Client: The target is the FeS cluster biogenesis domain-containing protein from Brochothrix, with this sequence: MNITMSQAVVDSLCVGATTKVITLYYTYESLNSCSCSDAGLFILSCSNAPLAPYDRPLKRSYPPVFTNVFSLTFMEEEMVLTRDSASGRLILSGQSGILSPNVKVLTHN

The starting nanobody is: QLQLVESGGGLVQAGGSMRLSCAASRNGKFGVMGWHRQAPGKQRELVAKIGPYGAYYADSVKGRFTISRDNTKNTVYLQMNSLKVEDTAVYYCAAASVEVMEIYWGQGTQVTVSS

The predicted pose of the binder on its target:
Amino acid sequence: MNITMSQAVVDSLCVGATTKVITLYYTYESLNSCSCSDAGLFILSCSNAPLAPYDRPLKRSYPPVFTNVFSLTFMEEEMVLTRDSASGRLILSGQSGILSPNVKVLTHN
Amino acid sequence: QLQLVESGGGLVQAGGSMRLSCAASRNGKFGVMGWHRQAPGKQRELVAKIGPYGAYYADSVKGRFTISRDNTKNTVYLQMNSLKVEDTAVYYCAAASVEVMEIYWGQGTQVTVSS
């Protein structure tokens, strides 16, 4: 699986941190998802080193992007990470369209 | 414990239609459900999946197959139209539970398309 992002997107991600690795994963939102929701969300974490247990690489990006087997079921072979200029939200897109309209960014050191 | 049960497979002539069903034994809060297939001597491949923002189809089945879910989101369907001999495979249901962060697989159902 491949993920593409522009240098401008990369530079915007983890302001004030030395990022060597990105972890992109899908998880259940523990905070008050409405009753309509079987949904989780994608989280993007920036860190100096890989985070356990996320050991599945996504290809063709700098910095390196890692995920886990569970999150791969929510991904597609060709993905793009973009920032929506109107909302400032980070959007994950695949071949079928939008995979997540609002990727949450967390920063680790 | 939680099990996925496939049904609807069998024998069909080329150009025909078939509908596969897969039901979970209980509510699993499945964020994605889908179908994979494995032909003899080939690797298992994704056929279609349906998640929160839409469905994905492999190029080989686009326009012929339709994936859908029931209102409870514990049952997934695959409507297969305009079947080809190349569609012959064991079809496996898969479901990703966001509640327990696990992927469940069915036992598989044989689909055979004869010319």

Consultant: All structures and outcomes here come from comparing computed models of the interface, not from measurement.

Client: I'm curious whether M101H, numbering sequentially along the nanobody, leaves the target bound more firmly.

Consultant: No, less firmly, the predictions say. Met101 in the binder's CDR3 rests against the target's Thr27 and Phe70. With histidine there is no reliable pose, perhaps because a rigid ring fits less easily than a flexible chain. The starting design remains the baseline.

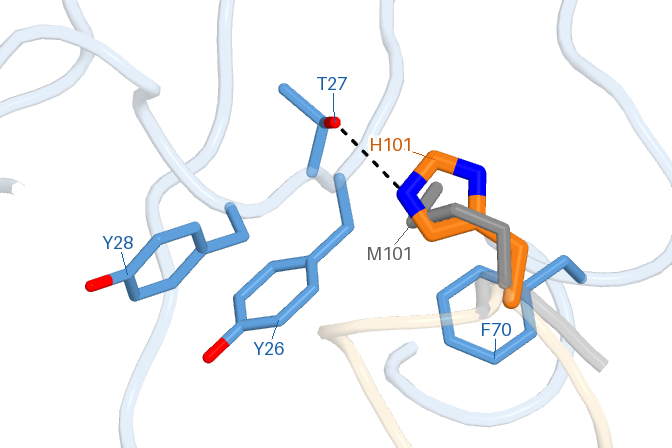
M101H beside target Thr27 and Phe70, with the old side chain gray, the new one orange and target residues blue. Here and below, any dashes link polar atoms that lie close in one sampled model; the discussion ignores those that don't recur across predictions.

Client: Does Y53Q sacrifice binding strength?

Consultant: Yes, predicted strength falls. Tyr53 in CDR2 lies against the target's Leu99 and Pro101, nonpolar loop residues that plausibly suit an aromatic ring better than a polar amide. The glutamine candidate cannot be placed with confidence, and tyrosine stays.

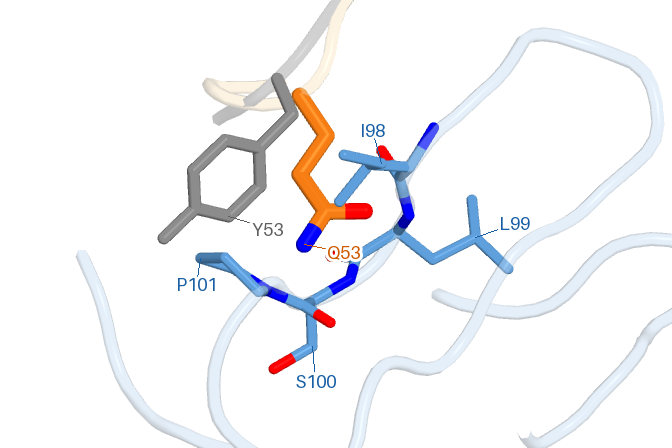
Y53Q laid onto the earlier pose, near target Leu99 and Pro101.

Client: Does M101E weaken the interaction?

Consultant: No, the modelled interaction tightens. Glutamate keeps methionine's contacts with target Thr27 and Phe70 and adds a hydrogen bond to Thr27. Similar reach with a polar tip probably explains the gain. This candidate becomes the baseline.

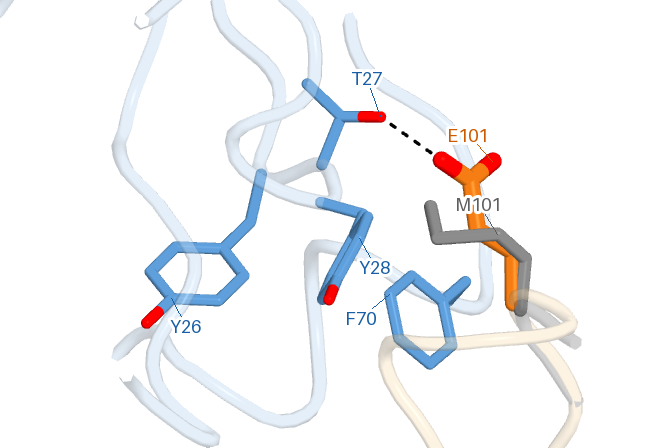
M101E with target Thr27 and Phe70.

Client: With G51I and A55I together, would the binder hold on more firmly?

Consultant: Yes, a firmer hold is predicted, and both CDR2 substitutions carry forward. Gly51 has no steady target contact, whereas Ile51 grazes target Thr73, Glu76, Ser96 and Leu99. Position 55 only brushes target Ser96 either way. Nearby, binder Pro52 gains contact with target Phe74, while binder Tyr53 and Tyr56 lose target Leu99 and Gln95, respectively. The loop may settle differently, but neither substitution can take the credit alone.

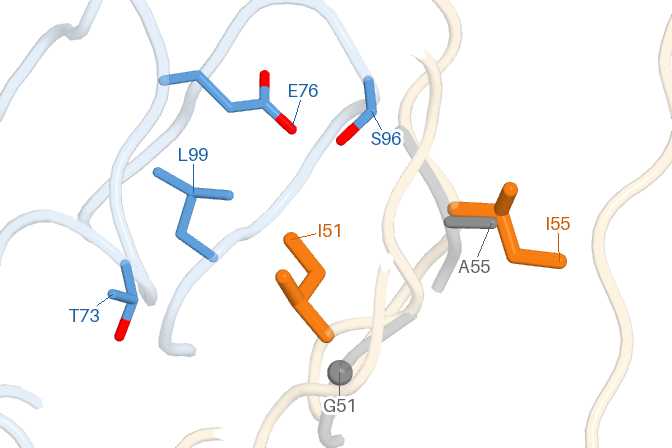
G51I and A55I with target Thr73, Glu76, Ser96 and Leu99.

Client: Is K29W with E99Q deleterious to binding?

Consultant: Yes, the pair is predicted to be deleterious and is dropped. In this baseline, CDR1's Lys29 forms a salt bridge with target Asp38. Tryptophan lies against target Cys36 and Asp38 but cannot pair charges. Binder position 99 only skims target Tyr28, before and after. Losing the salt bridge may matter, though the two effects are not separated.

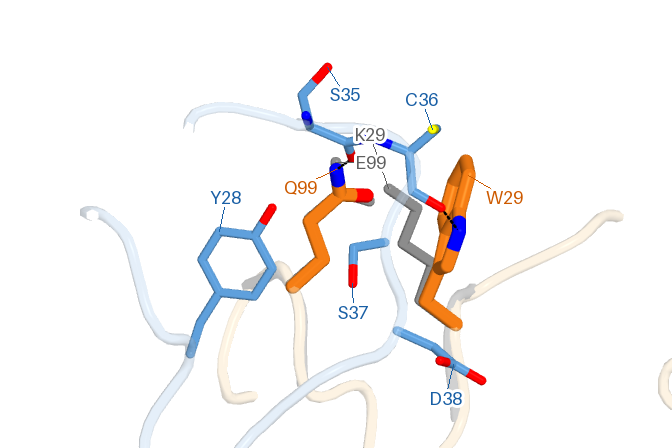
K29W and E99Q with target Tyr28, Cys36 and Asp38.

Client: Does I55T leave the target bound more firmly than the baseline does?

Consultant: No, less firmly in the model, so Ile55 stays. Both side chains hardly reach target Ser96. Farther away, binder Glu101 loses its packing against target Thr27, and binder Ile103 loses target Val69. The effect may be indirect, since the local contacts do not explain it.

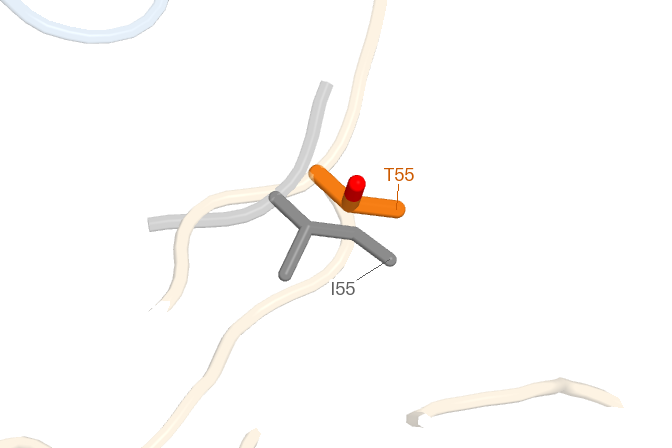
I55T, with no target residue close enough to draw.

Client: Does A96I cost binding strength?

Consultant: Yes, a great deal of predicted strength. Ala96 in CDR3 sits against Phe70 and Phe74 on a target helix. Isoleucine yields no trustworthy pose, which suggests there is room for a methyl group but not a bulky branched chain. Alanine is kept.

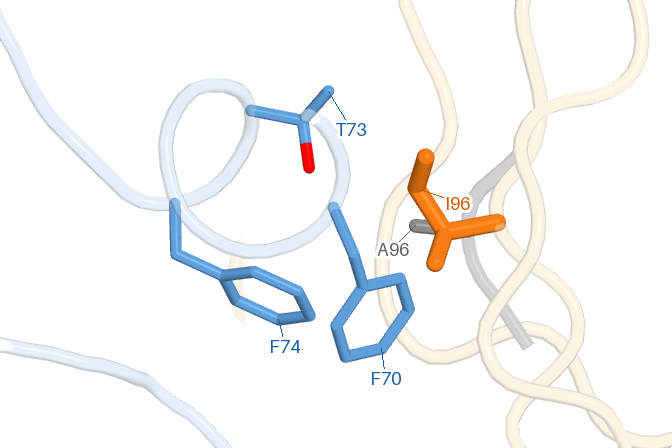
A96I with target Phe70, Thr73 and Phe74.

Client: Do G31K and A96V together weaken the interaction?

Consultant: Yes, the computed interaction is far weaker, and neither is kept. In the baseline, CDR1's Gly31 grazes target Phe74, and binder Ala96 meets target Phe70 and Phe74. This candidate's placement is uncertain. Crowding at 96 would fit the isoleucine result, but the long lysine could also be responsible.

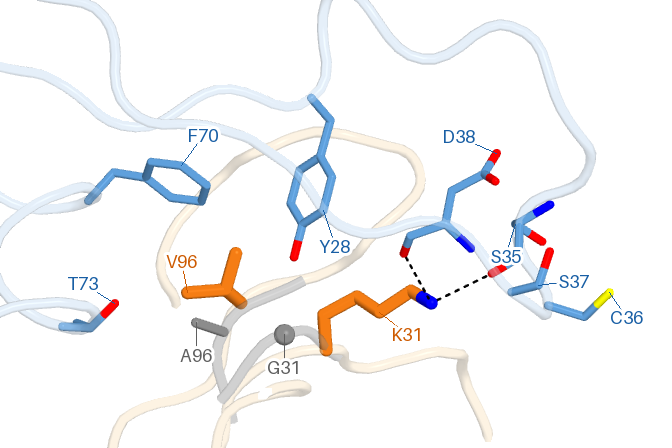
G31K and A96V with target Tyr28, Asp38, Phe70 and Thr73.

Client: Would E101D give the binder a firmer hold?

Consultant: No, the expected hold is much looser, so Glu101 stays. Aspartate has the same charge but is one carbon shorter, and gives no dependable pose. It may be unable to reproduce glutamate's hydrogen bond to target Thr27 and its contact with Phe70.

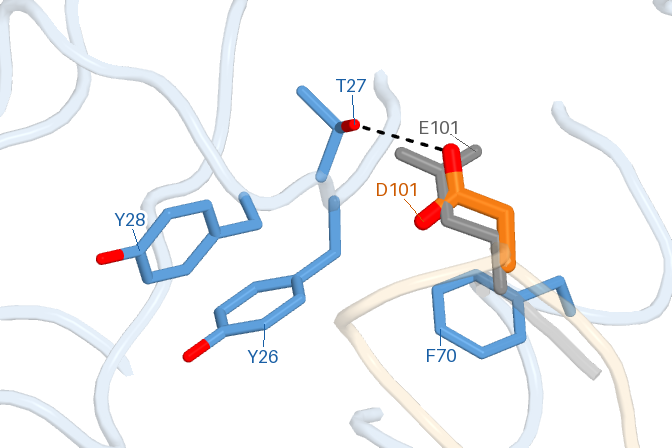
E101D with target Thr27 and Phe70.

Client: Is combining A96E and E101L deleterious?

Consultant: Yes, severely so by prediction, and the baseline stands. No reliable arrangement emerges. A96E brings bulk and charge where alanine meets target Phe70 and Phe74, while E101L removes the carboxylate available to bond with target Thr27. Either could account for the loss.

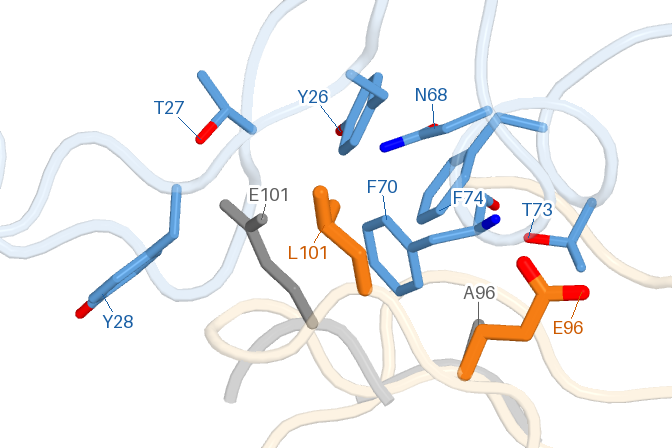
A96E and E101L laid onto the earlier pose, near target Thr27, Phe70 and Phe74.

Client: I'd appreciate your view on K49L: is the target bound more firmly?

Consultant: No, far less firmly, as modelled. Lys49 in CDR2 hydrogen-bonds to the backbone of target Thr73 and Met75, where a helix gives way to a loop. Exposed carbonyls in such places generally welcome an ammonium group. Leucine's side chain cannot make those bonds, which may be why its pose is unresolved. Lysine stays.

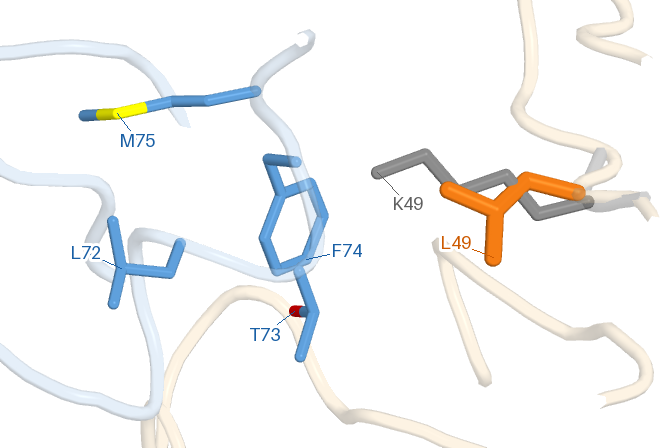
K49L laid onto the earlier pose, near target Thr73 and Met75.

Client: Does I55Y sacrifice binding strength?

Consultant: Yes, computed strength drops, and Ile55 is retained. Tyrosine, like isoleucine, makes only glancing contact with target Ser96, so the contacts offer no explanation.

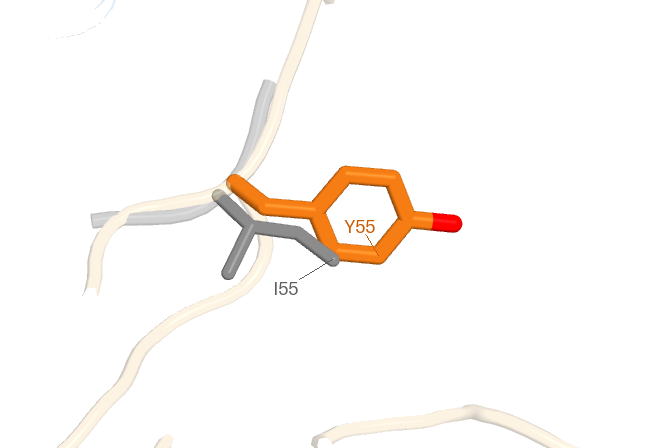
I55Y, with no target residue near enough to show.

Client: Does V32T with Y53H weaken the interaction?

Consultant: Yes, it is predicted to weaken, so neither carries forward. Val32 in CDR1 touches target Phe74, and threonine touches Thr73 as well. Binder Tyr53 now rests on target Ser100 and Pro101, whereas histidine meets Leu99 and Pro101. Contact persists, but the more polar replacements may suit these surfaces less well. Their separate effects are unknown.

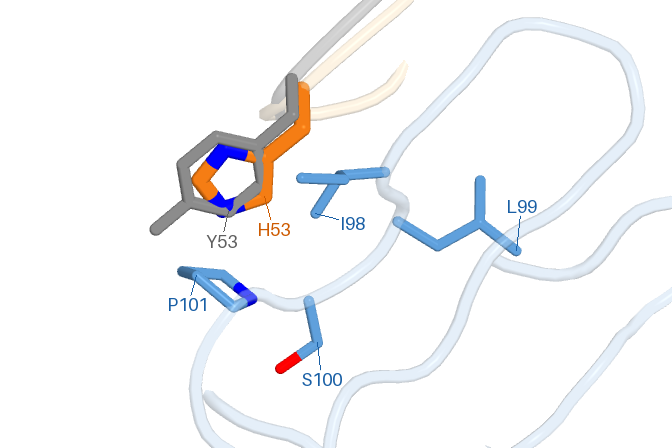
Y53H with target Leu99, Ser100 and Pro101.

Client: With I51L, would the binder hold the target more firmly?

Consultant: Yes, more firmly in the prediction, and Leu51 joins the baseline. Isoleucine only brushes target Thr73, Glu76, Ser96 and Leu99, while leucine settles against Phe74. The two are the same size, so moving the branch outward probably lets the side chain meet that ring.

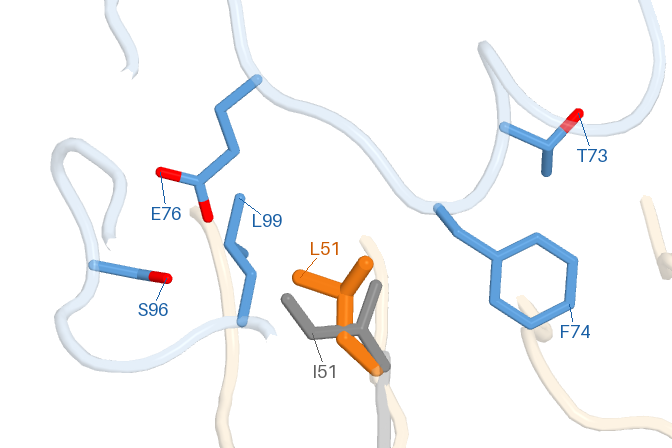
I51L with target Thr73, Phe74, Glu76, Ser96 and Leu99.

Client: Is Y53T deleterious to binding?

Consultant: Yes, the predicted loss is large, so tyrosine stays. Threonine touches target Leu99 in place of Ser100 and Pro101, and binder Val98 loses contact with target Tyr26. As with glutamine, the replacement seems unable to stand in for tyrosine's broad ring.

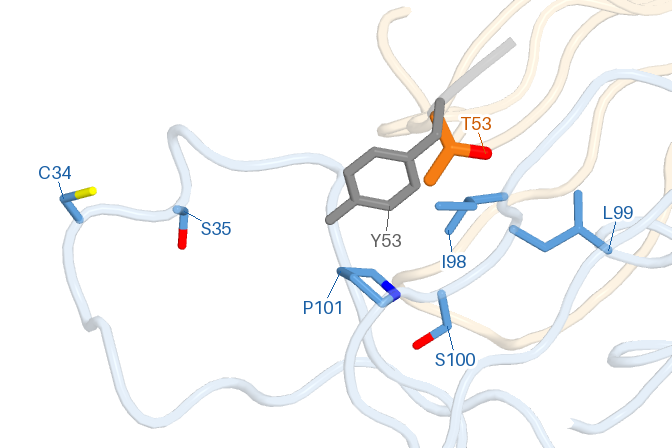
Y53T with target Leu99, Ser100 and Pro101.

Client: Does K29R leave the target more firmly bound?

Consultant: No, about as firmly, by prediction. Lys29 in this baseline leans against target Asp38. Arginine forms a salt bridge with it and a hydrogen bond to target Tyr28, yet these bring no clear gain, so contacts alone do not explain the result. Lys29 stays.

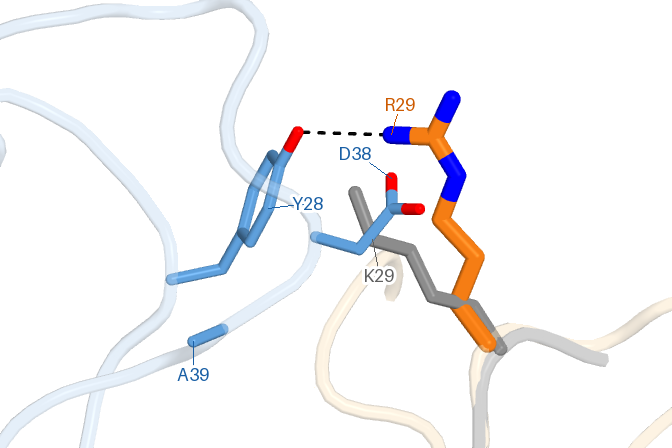
K29R with target Tyr28, Asp38 and Ala39.

Client: Which candidate comes out best overall?

Consultant: The one carrying G51L, A55I and M101E. It has a confidently modelled interface and is predicted to bind far better than the start. Its sequence is: QLQLVESGGGLVQAGGSMRLSCAASRNGKFGVMGWHRQAPGKQRELVAKILPYGIYYADSVKGRFTISRDNTKNTVYLQMNSLKVEDTAVYYCAAASVEVEEIYWGQGTQVTVSS

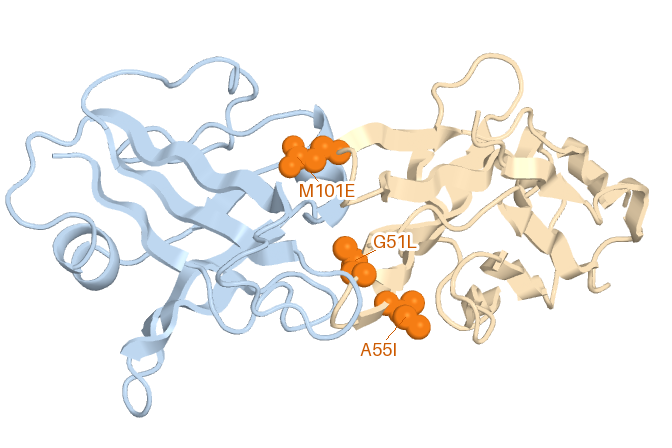
The whole final complex, target pale blue and binder pale orange, with the side chains from G51L, A55I and M101E as orange spheres.

Client: What does this target want from a binder?

Consultant: The predictions favor a close nonpolar fit around the target's helical Phe70 and Phe74. Binder Val32, Leu51, Pro52 and Val98 gather around Phe74, binder Ile103 covers target Val69 and Phe70, and a small alanine at binder position 96 meets both rings.

They also favor polar groups with enough reach: lysine at binder 49 for the backbone of target Thr73 and Met75, and glutamate at binder 101 for target Thr27. Tyrosine is preferred at binder 53, against target Ser100 and Pro101. Lysine and arginine serve about equally at binder 29, near target Asp38, and isoleucine beats threonine or tyrosine at 55 for unclear reasons.

The clearest things to avoid in the binder, on these predictions, are bulk at 96, losing the side-chain hydrogen bonds at 49, shortening the acid at 101, and trading the ring at 53 for a smaller polar side chain.